Student: How does this minibinder sit on its target, a nuclear transport factor 2 family protein from an Acidimicrobiia bacterium?

Target: MSDEIRTLLARYSDGVCRFDAEQWASTWATNAVWEMGPMTKTGRDEISSSWQGMLARLDGVIHAYLNGWADLDEDTGTGTGRWYVIEHFKRPDEGPMTMYGYYDDEYCREDGQWRFARRALNRIYYGPPDMSGDFTGFAL

Starting binder: GLREEDRRELRRLAERLLRYGREESPEGAKRAVEEMARRLPGTRVAVAIRQTLDLMDYFPDDFEIPKNAARMLRAEAERR

Modelled complex:
Amino acid sequence: MSDEIRTLLARYSDGVCRFDAEQWASTWATNAVWEMGPMTKTGRDEISSSWQGMLARLDGVIHAYLNGWADLDEDTGTGTGRWYVIEHFKRPDEGPMTMYGYYDDEYCREDGQWRFARRALNRIYYGPPDMSGDFTGFAL
Amino acid sequence: GLREEDRRELRRLAERLLRYGREESPEGAKRAVEEMARRLPGTRVAVAIRQTLDLMDYFPDDFEIPKNAARMLRAEAERR
């Protein structure tokens, strides 16, 4: 069960690290929604074109999943999950950056494959790799 | 939690973001967002604000980004 979602995440992450737009786009459902803070992109084509624009500014990126879970309903071909992610990246003429966060996911089976129906990124840390940047703290 | 002065500044920033692409220039909005981030280092608000800066820089013609950010900042200003 979770092996299928782990494979989906691996294909997504590999597409990011290798700048493979076709592979990355294939992980999204046709009418998917990608949410990142105040940004929302809808539909695989808009998601892919937006992502390619962002990646075009990178010299390199490491994108990897950490802990997570997925709960799939095989009868309905739908599911949900949450996956913690770390990303290191570098833009030309800038210092390296690190993001730790998690995606709240919804999955659907489309064309016989599990795909992301919705991904909402929640950043926990964003800043330099030395962790001197900002964290989302819990309310005290 | 946030001091009341910081809550007021978040509300002001939210109002500026709602004017983005009309009365508020992209450069002016970005400077205001950067200043607010420096004011609140090490907070969840600062993380959200820096994400907003990145996205406004990536998608300067997506006016939903500052509009949605304004709603998020107002919610943070009211958080207890």

Tutor: All structures and outcomes here are computed, with no experimental support. The binder's third helix lies against target Met36, Arg123, Tyr126 and Asp134. Binder Phe59, in the following loop, nestles among target Met39, Lys41, Ser50 and Met54, and the fourth helix covers target Pro38. This design is our first baseline.

Student: Does a candidate with the binder swaps Gln51→Val, Phe59→Ala and Met72→Phe outperform it?

Tutor: No, it is predicted to underperform, with no reliable pose. Gln51 normally rests on target Met36 and Arg123, and Met72 on Gly37 and Pro38. Removing the Phe59 ring may leave a hollow, but the swaps cannot be separated.

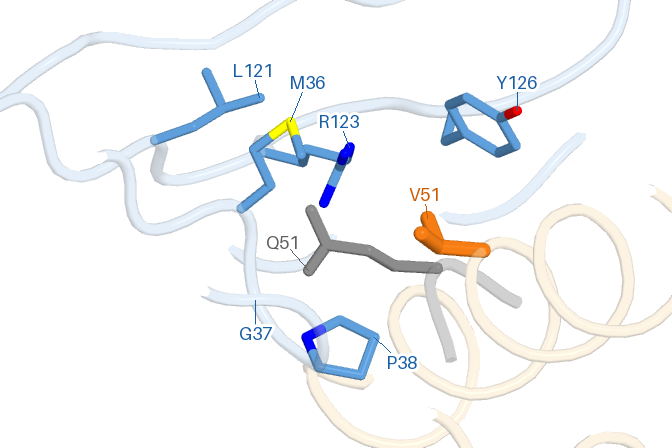
Gln51→Val near target Met36 and Arg123, with the old side chain gray, the new one orange and target residues blue. Only one of the repeated predictions is pictured each time, with dashes for its possible hydrogen bonds; the discussion ignores those that don't recur across predictions.

Student: Should Met72→Arg alone be avoided?

Tutor: Not necessarily; it is predicted to be neutral. Arginine keeps the contacts with target Gly37 and Pro38, perhaps through its long stem. The baseline stays.

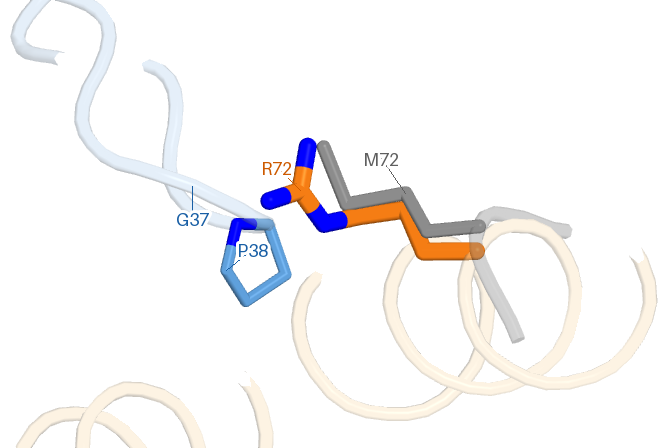
Met72→Arg beside target Gly37 and Pro38.

Student: Suppose we introduce Val47→Gln and Thr52→Leu. What happens?

Tutor: Predicted binding improves, making this the baseline. Where valine only packed, Gln47 hydrogen-bonds to target Arg123 and the Asp134 backbone. That may outweigh a looser contact from position 52 to target Pro38 and lost contacts at binder Gly42, Arg44 and Ala46, though neither swap is isolated.

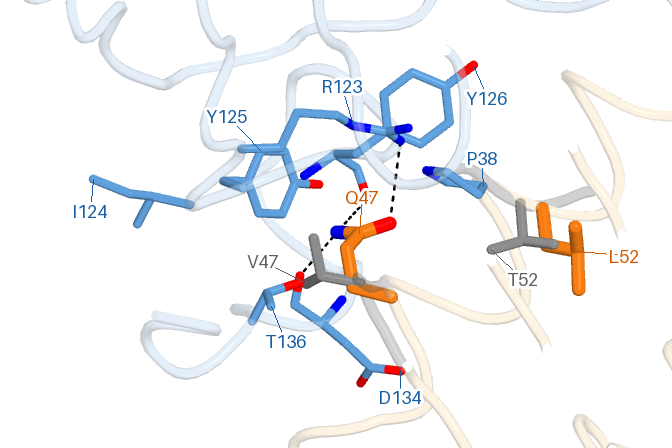
Val47→Gln and Thr52→Leu with target Pro38, Arg123 and Asp134.

Student: With Glu27→Asp, Ala46→Ser and Gln47→Ile, would the binder hold more firmly?

Tutor: About as firmly, in the model, so none is kept. Ile47 trades hydrogen bonds for broad packing, including target Tyr125 and Phe135, while Ser46 gains a hydrogen bond to target Asp134. These may balance out. Position 27 makes no lasting contact.

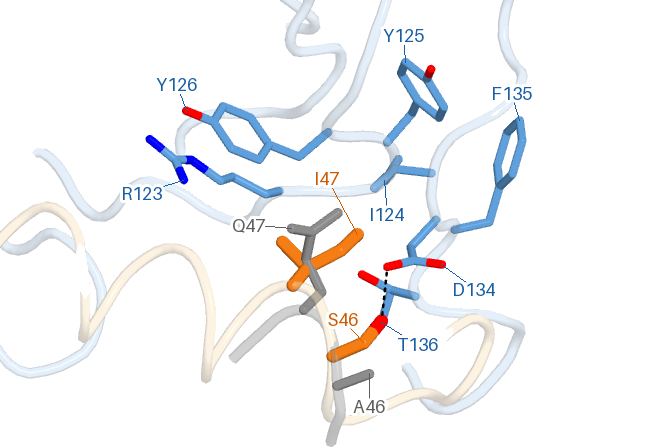
Gln47→Ile and Ala46→Ser near target Arg123, Tyr125 and Asp134.

Student: Do Leu2→Arg, Gln51→Tyr and Ile65→Phe beat the baseline?

Tutor: No, they fall far below it in prediction, without a dependable pose. Leu2 has no stable target contact, but Gln51 and Ile65 both sit in the interface. A ring replacing Ile65 might crowd target Pro38 and Met39, though the cause is uncertain.

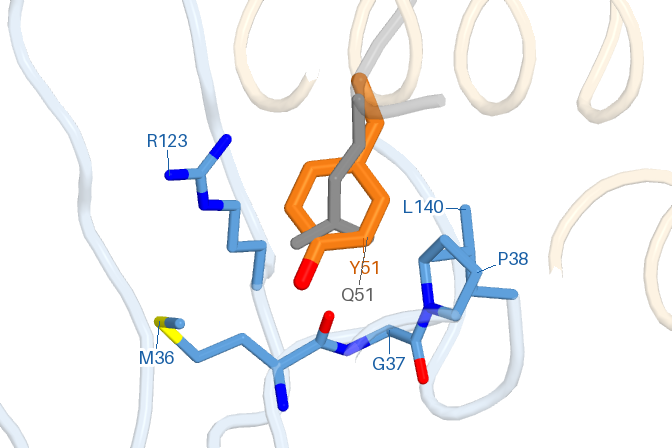
Gln51→Tyr near target Met36, Pro38 and Arg123.

Student: Should we avoid Gln47→Asn, Leu52→Phe and Phe59→Lys?

Tutor: As a set, yes: predicted binding drops sharply and no clear pose emerges. Asparagine may be too short for Gln47's hydrogen bonds, Phe52 adds bulk near target Pro38, and Lys59 brings charge to a patch of target methionines.

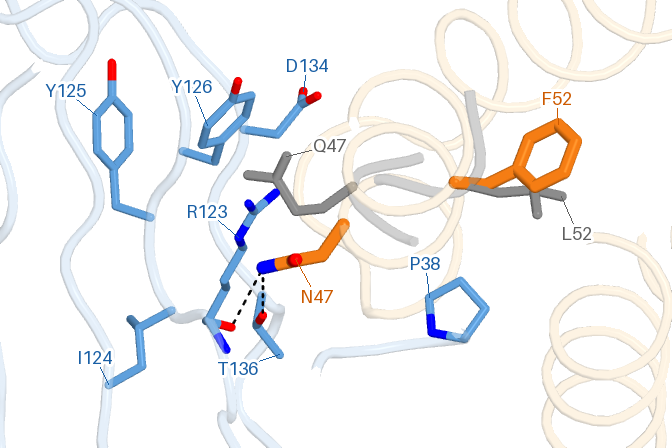
Gln47→Asn and Leu52→Phe with target Pro38, Arg123 and Asp134.

Student: What if we make Ala48→Glu, Gln51→Tyr and Tyr58→Phe?

Tutor: Little change is predicted, and the baseline stands. Glu48 gains a salt bridge to target Arg123, and Tyr51 extends packing to Pro38 and Tyr126. Phe58 loses the hydrogen bond to target Arg91 but adds packing on Leu58 and Phe89. Binder Asp54 and Asp57 approach target Glu94, and repulsion may offset the gains. Evidently Tyr51 can be accommodated.

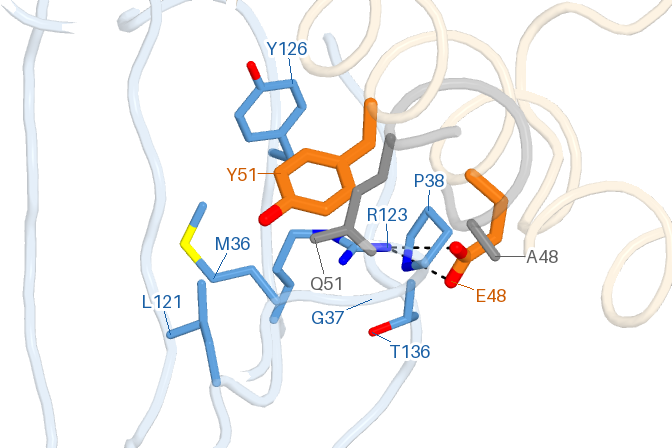
Gln51→Tyr and Ala48→Glu near target Met36, Arg123 and Tyr126.

Student: Would Gln51→Asn, Phe59→Thr and Ala69→Tyr tighten the hold?

Tutor: No, the modelled hold is much weaker, with no trustworthy pose. Two packing side chains shrink, while tyrosine may be too large where Ala69 meets target Pro38.

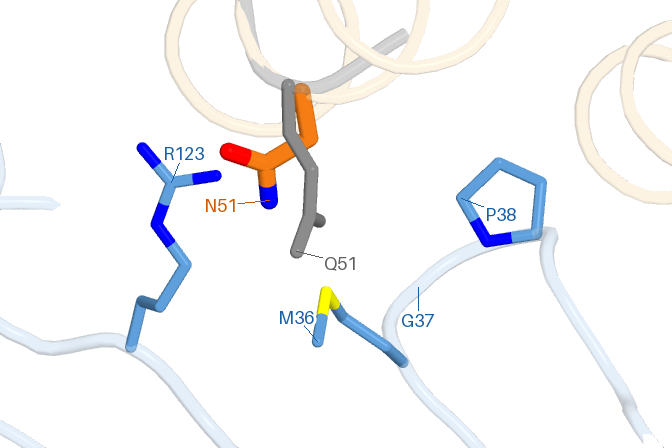
Gln51→Asn, laid onto the earlier pose, near target Met36 and Arg123.

Student: Is a candidate with Pro41→Ala, Gln51→Phe and Met56→Ile ahead of the baseline?

Tutor: Yes, it is predicted to do better, and all three carry forward. Phe51 keeps target Met36 and Arg123 and adds Tyr126, plausible neighbours for an aromatic ring. Ala41 only grazes target Asp134, and Ile56 makes no stable contact. Binder Gly42 and Ala46 regain Asp134 while Arg50 loses its salt bridge there, so the ring cannot take sole credit.

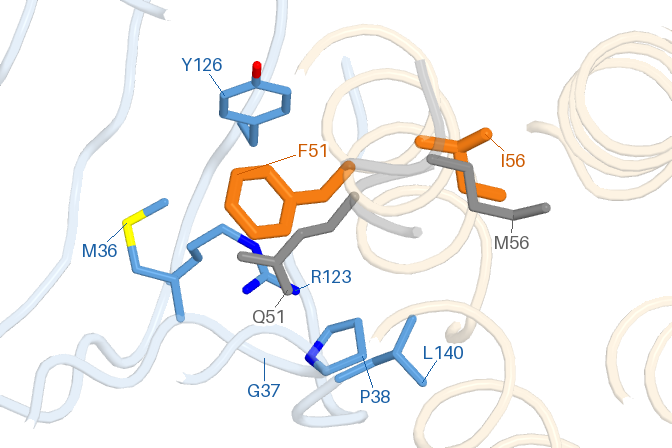
Gln51→Phe and Met56→Ile with target Met36, Arg123 and Tyr126.

Student: Are Phe59→Tyr and Asp62→Arg best avoided?

Tutor: Together, yes; predicted binding falls steeply, leaving no credible pose. Asp62 forms a salt bridge with target Lys41, which arginine would probably repel. The added hydroxyl may also fit poorly in Phe59's niche.

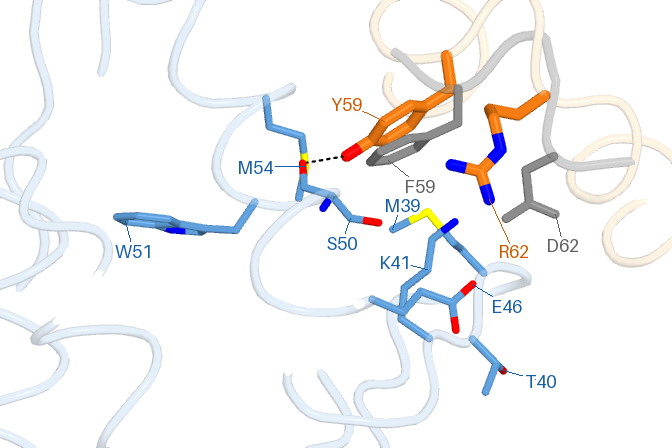
Phe59→Tyr and Asp62→Arg near target Met39, Lys41 and Met54.

Student: Suppose we try Tyr58→Glu, Ile65→Leu and Glu76→Asp.

Tutor: Binding is expected to weaken greatly. Tyr58's contacts with target Met54, Arg57 and Arg91 vanish, and Glu58 pairs with Arg123 and Tyr126 instead. Leu65 keeps target Pro38 and Met39, but Asp76 gives up Phe138. A new salt bridge apparently cannot repay the losses.

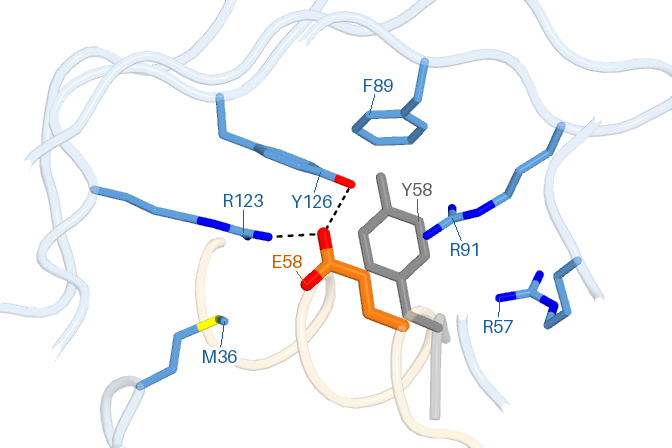
Tyr58→Glu, with the old binder laid onto the new pose, near target Arg57, Arg91 and Arg123.

Student: Would the binder grip harder with Ala48→Lys, Ala69→Val and Leu73→Val?

Tutor: No, far less firmly by prediction, and its placement is unresolved. Ala48 lies against target Phe138 and Leu140, and Ala69 against Pro38, so larger residues may not fit. Leu73 only brushes target Leu140.

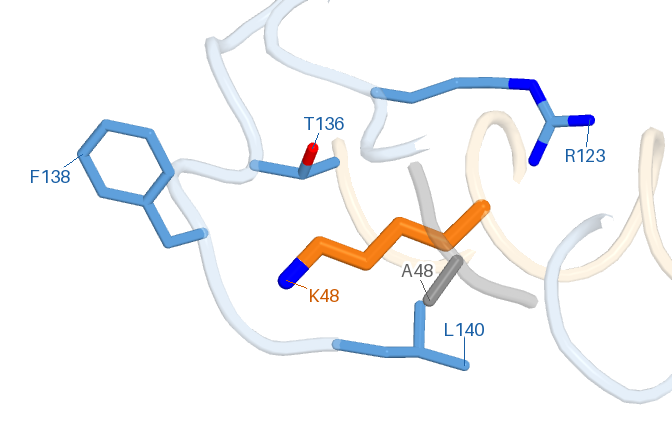
Ala48→Lys near target Phe138 and Leu140.

Student: Does Leu40→Phe outperform the baseline?

Tutor: Yes, in the prediction, and it becomes the new baseline. Neither side chain steadily touches the target, so the effect seems indirect, perhaps through the binder's own packing. Binder Arg50 gains a salt bridge to target Glu94 and packs on Met97, and binder Leu52 reaches target Leu140. Some contacts with target Asp134 and the Arg123 backbone go.

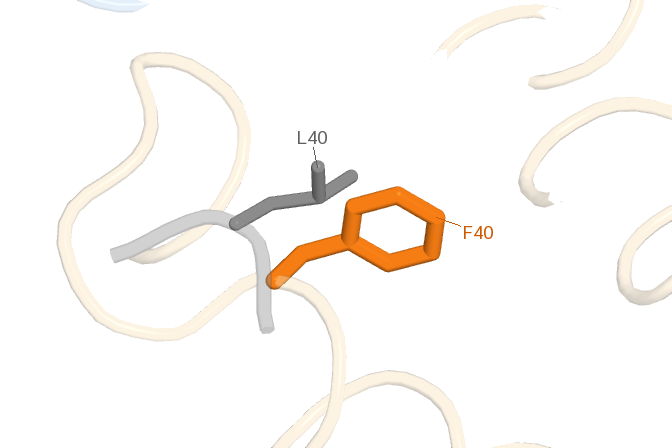
Leu40→Phe, with no target residue close enough to draw.

Student: Should Ile65→Pro be avoided?

Tutor: Yes, predicted binding drops heavily. Isoleucine covers target Pro38 and Met39, whereas proline scarcely reaches Pro38 and may distort the fourth helix. Binder Val45, Leu52 and Phe59 lose contacts too.

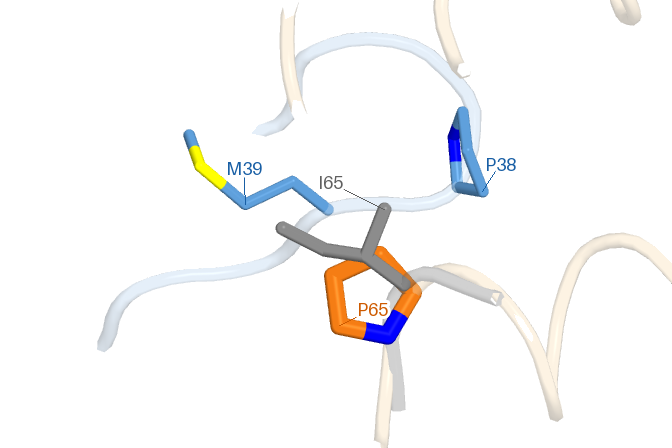
Ile65→Pro beside target Pro38 and Met39.

Student: What would Ala48→Ile, Phe51→Glu and Tyr58→Gln do?

Tutor: They weaken predicted binding greatly, and the binder shifts. Ile48 loses target Phe138, Ala139 and Leu140, Glu51 loses Met36 and Tyr126, and Gln58 retains only Arg57. Polar side chains probably replace the two rings poorly.

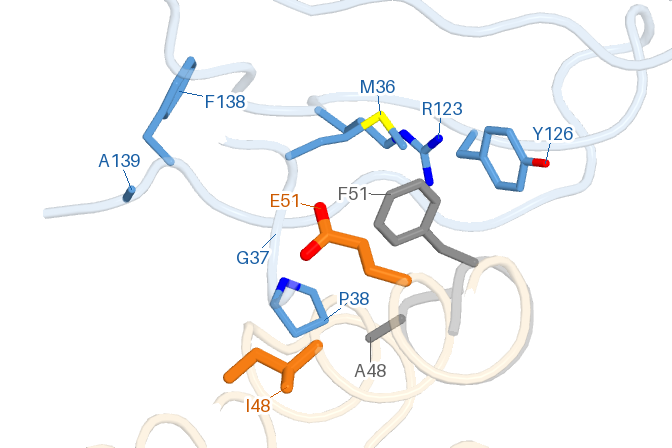
Phe51→Glu and Ala48→Ile near target Met36, Tyr126 and Phe138.

Student: Would Glu64→Ala, Leu73→Arg and Glu76→Asn give a firmer hold?

Tutor: No, a far weaker one is predicted, with no convincing pose. Glu64 only skims target Pro38, but Leu73 now packs on target Phe138 and Leu140, and Glu76 on Phe138. Arginine probably suits that greasy patch badly.

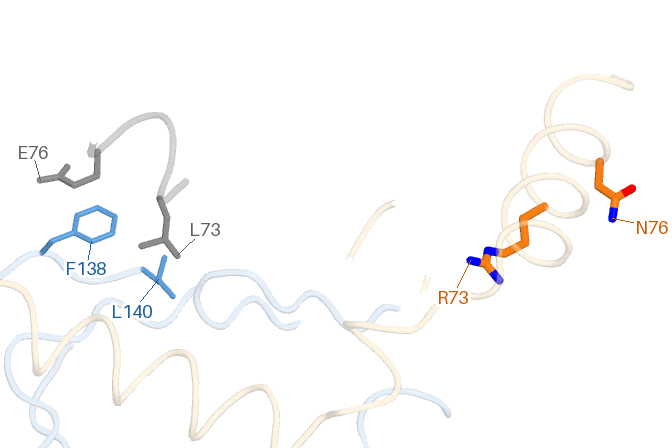
Leu73→Arg and Glu76→Asn, laid onto the earlier pose, near target Phe138 and Leu140.

Student: Which design is best overall?

Tutor: The one carrying Leu40→Phe, Pro41→Ala, Val47→Gln, Gln51→Phe, Thr52→Leu and Met56→Ile. It is predicted to bind far better than the start, with a confidently modelled interface.

Final binder: GLREEDRRELRRLAERLLRYGREESPEGAKRAVEEMARRFAGTRVAQAIRFLLDLIDYFPDDFEIPKNAARMLRAEAERR

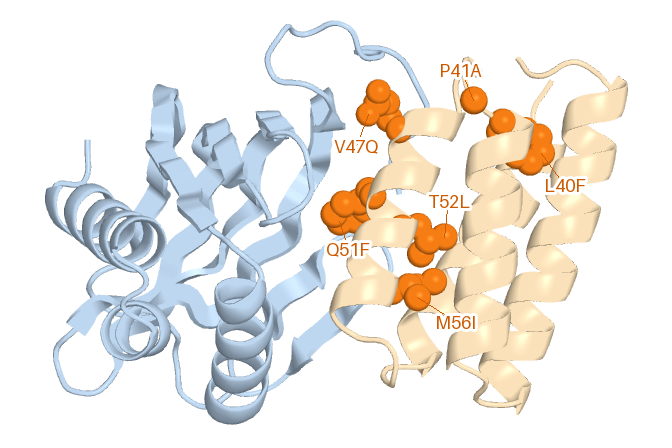
The final complex, with the target pale blue, the binder pale orange and side chains that differ from the start as orange spheres.

Student: So what does this target want?

Tutor: The predictions favor rings at binder position 51, against target Met36, Arg123 and Tyr126; at 58, against Met54 and Arg57; and phenylalanine at 59, between Met39 and Met54. Binder Leu55, Ile65 and a small Ala69 cover target Pro38, while Ala48, Leu52 and Leu73 meet the hydrophobic stretch from Phe138 to Leu140. Salt bridges join binder Arg50, Asp54, Asp57 and Asp62 to target Glu94, Arg91, Arg57 and Lys41, respectively. Away from the interface, the binder benefits from Phe40, and positions 47 and 72 seem to allow some variety.

The predictions disfavor proline at 65 most directly. From grouped swaps, they also argue against shrinking or charging the rings, enlarging Ala69, and placing positive charge at 62 or 73.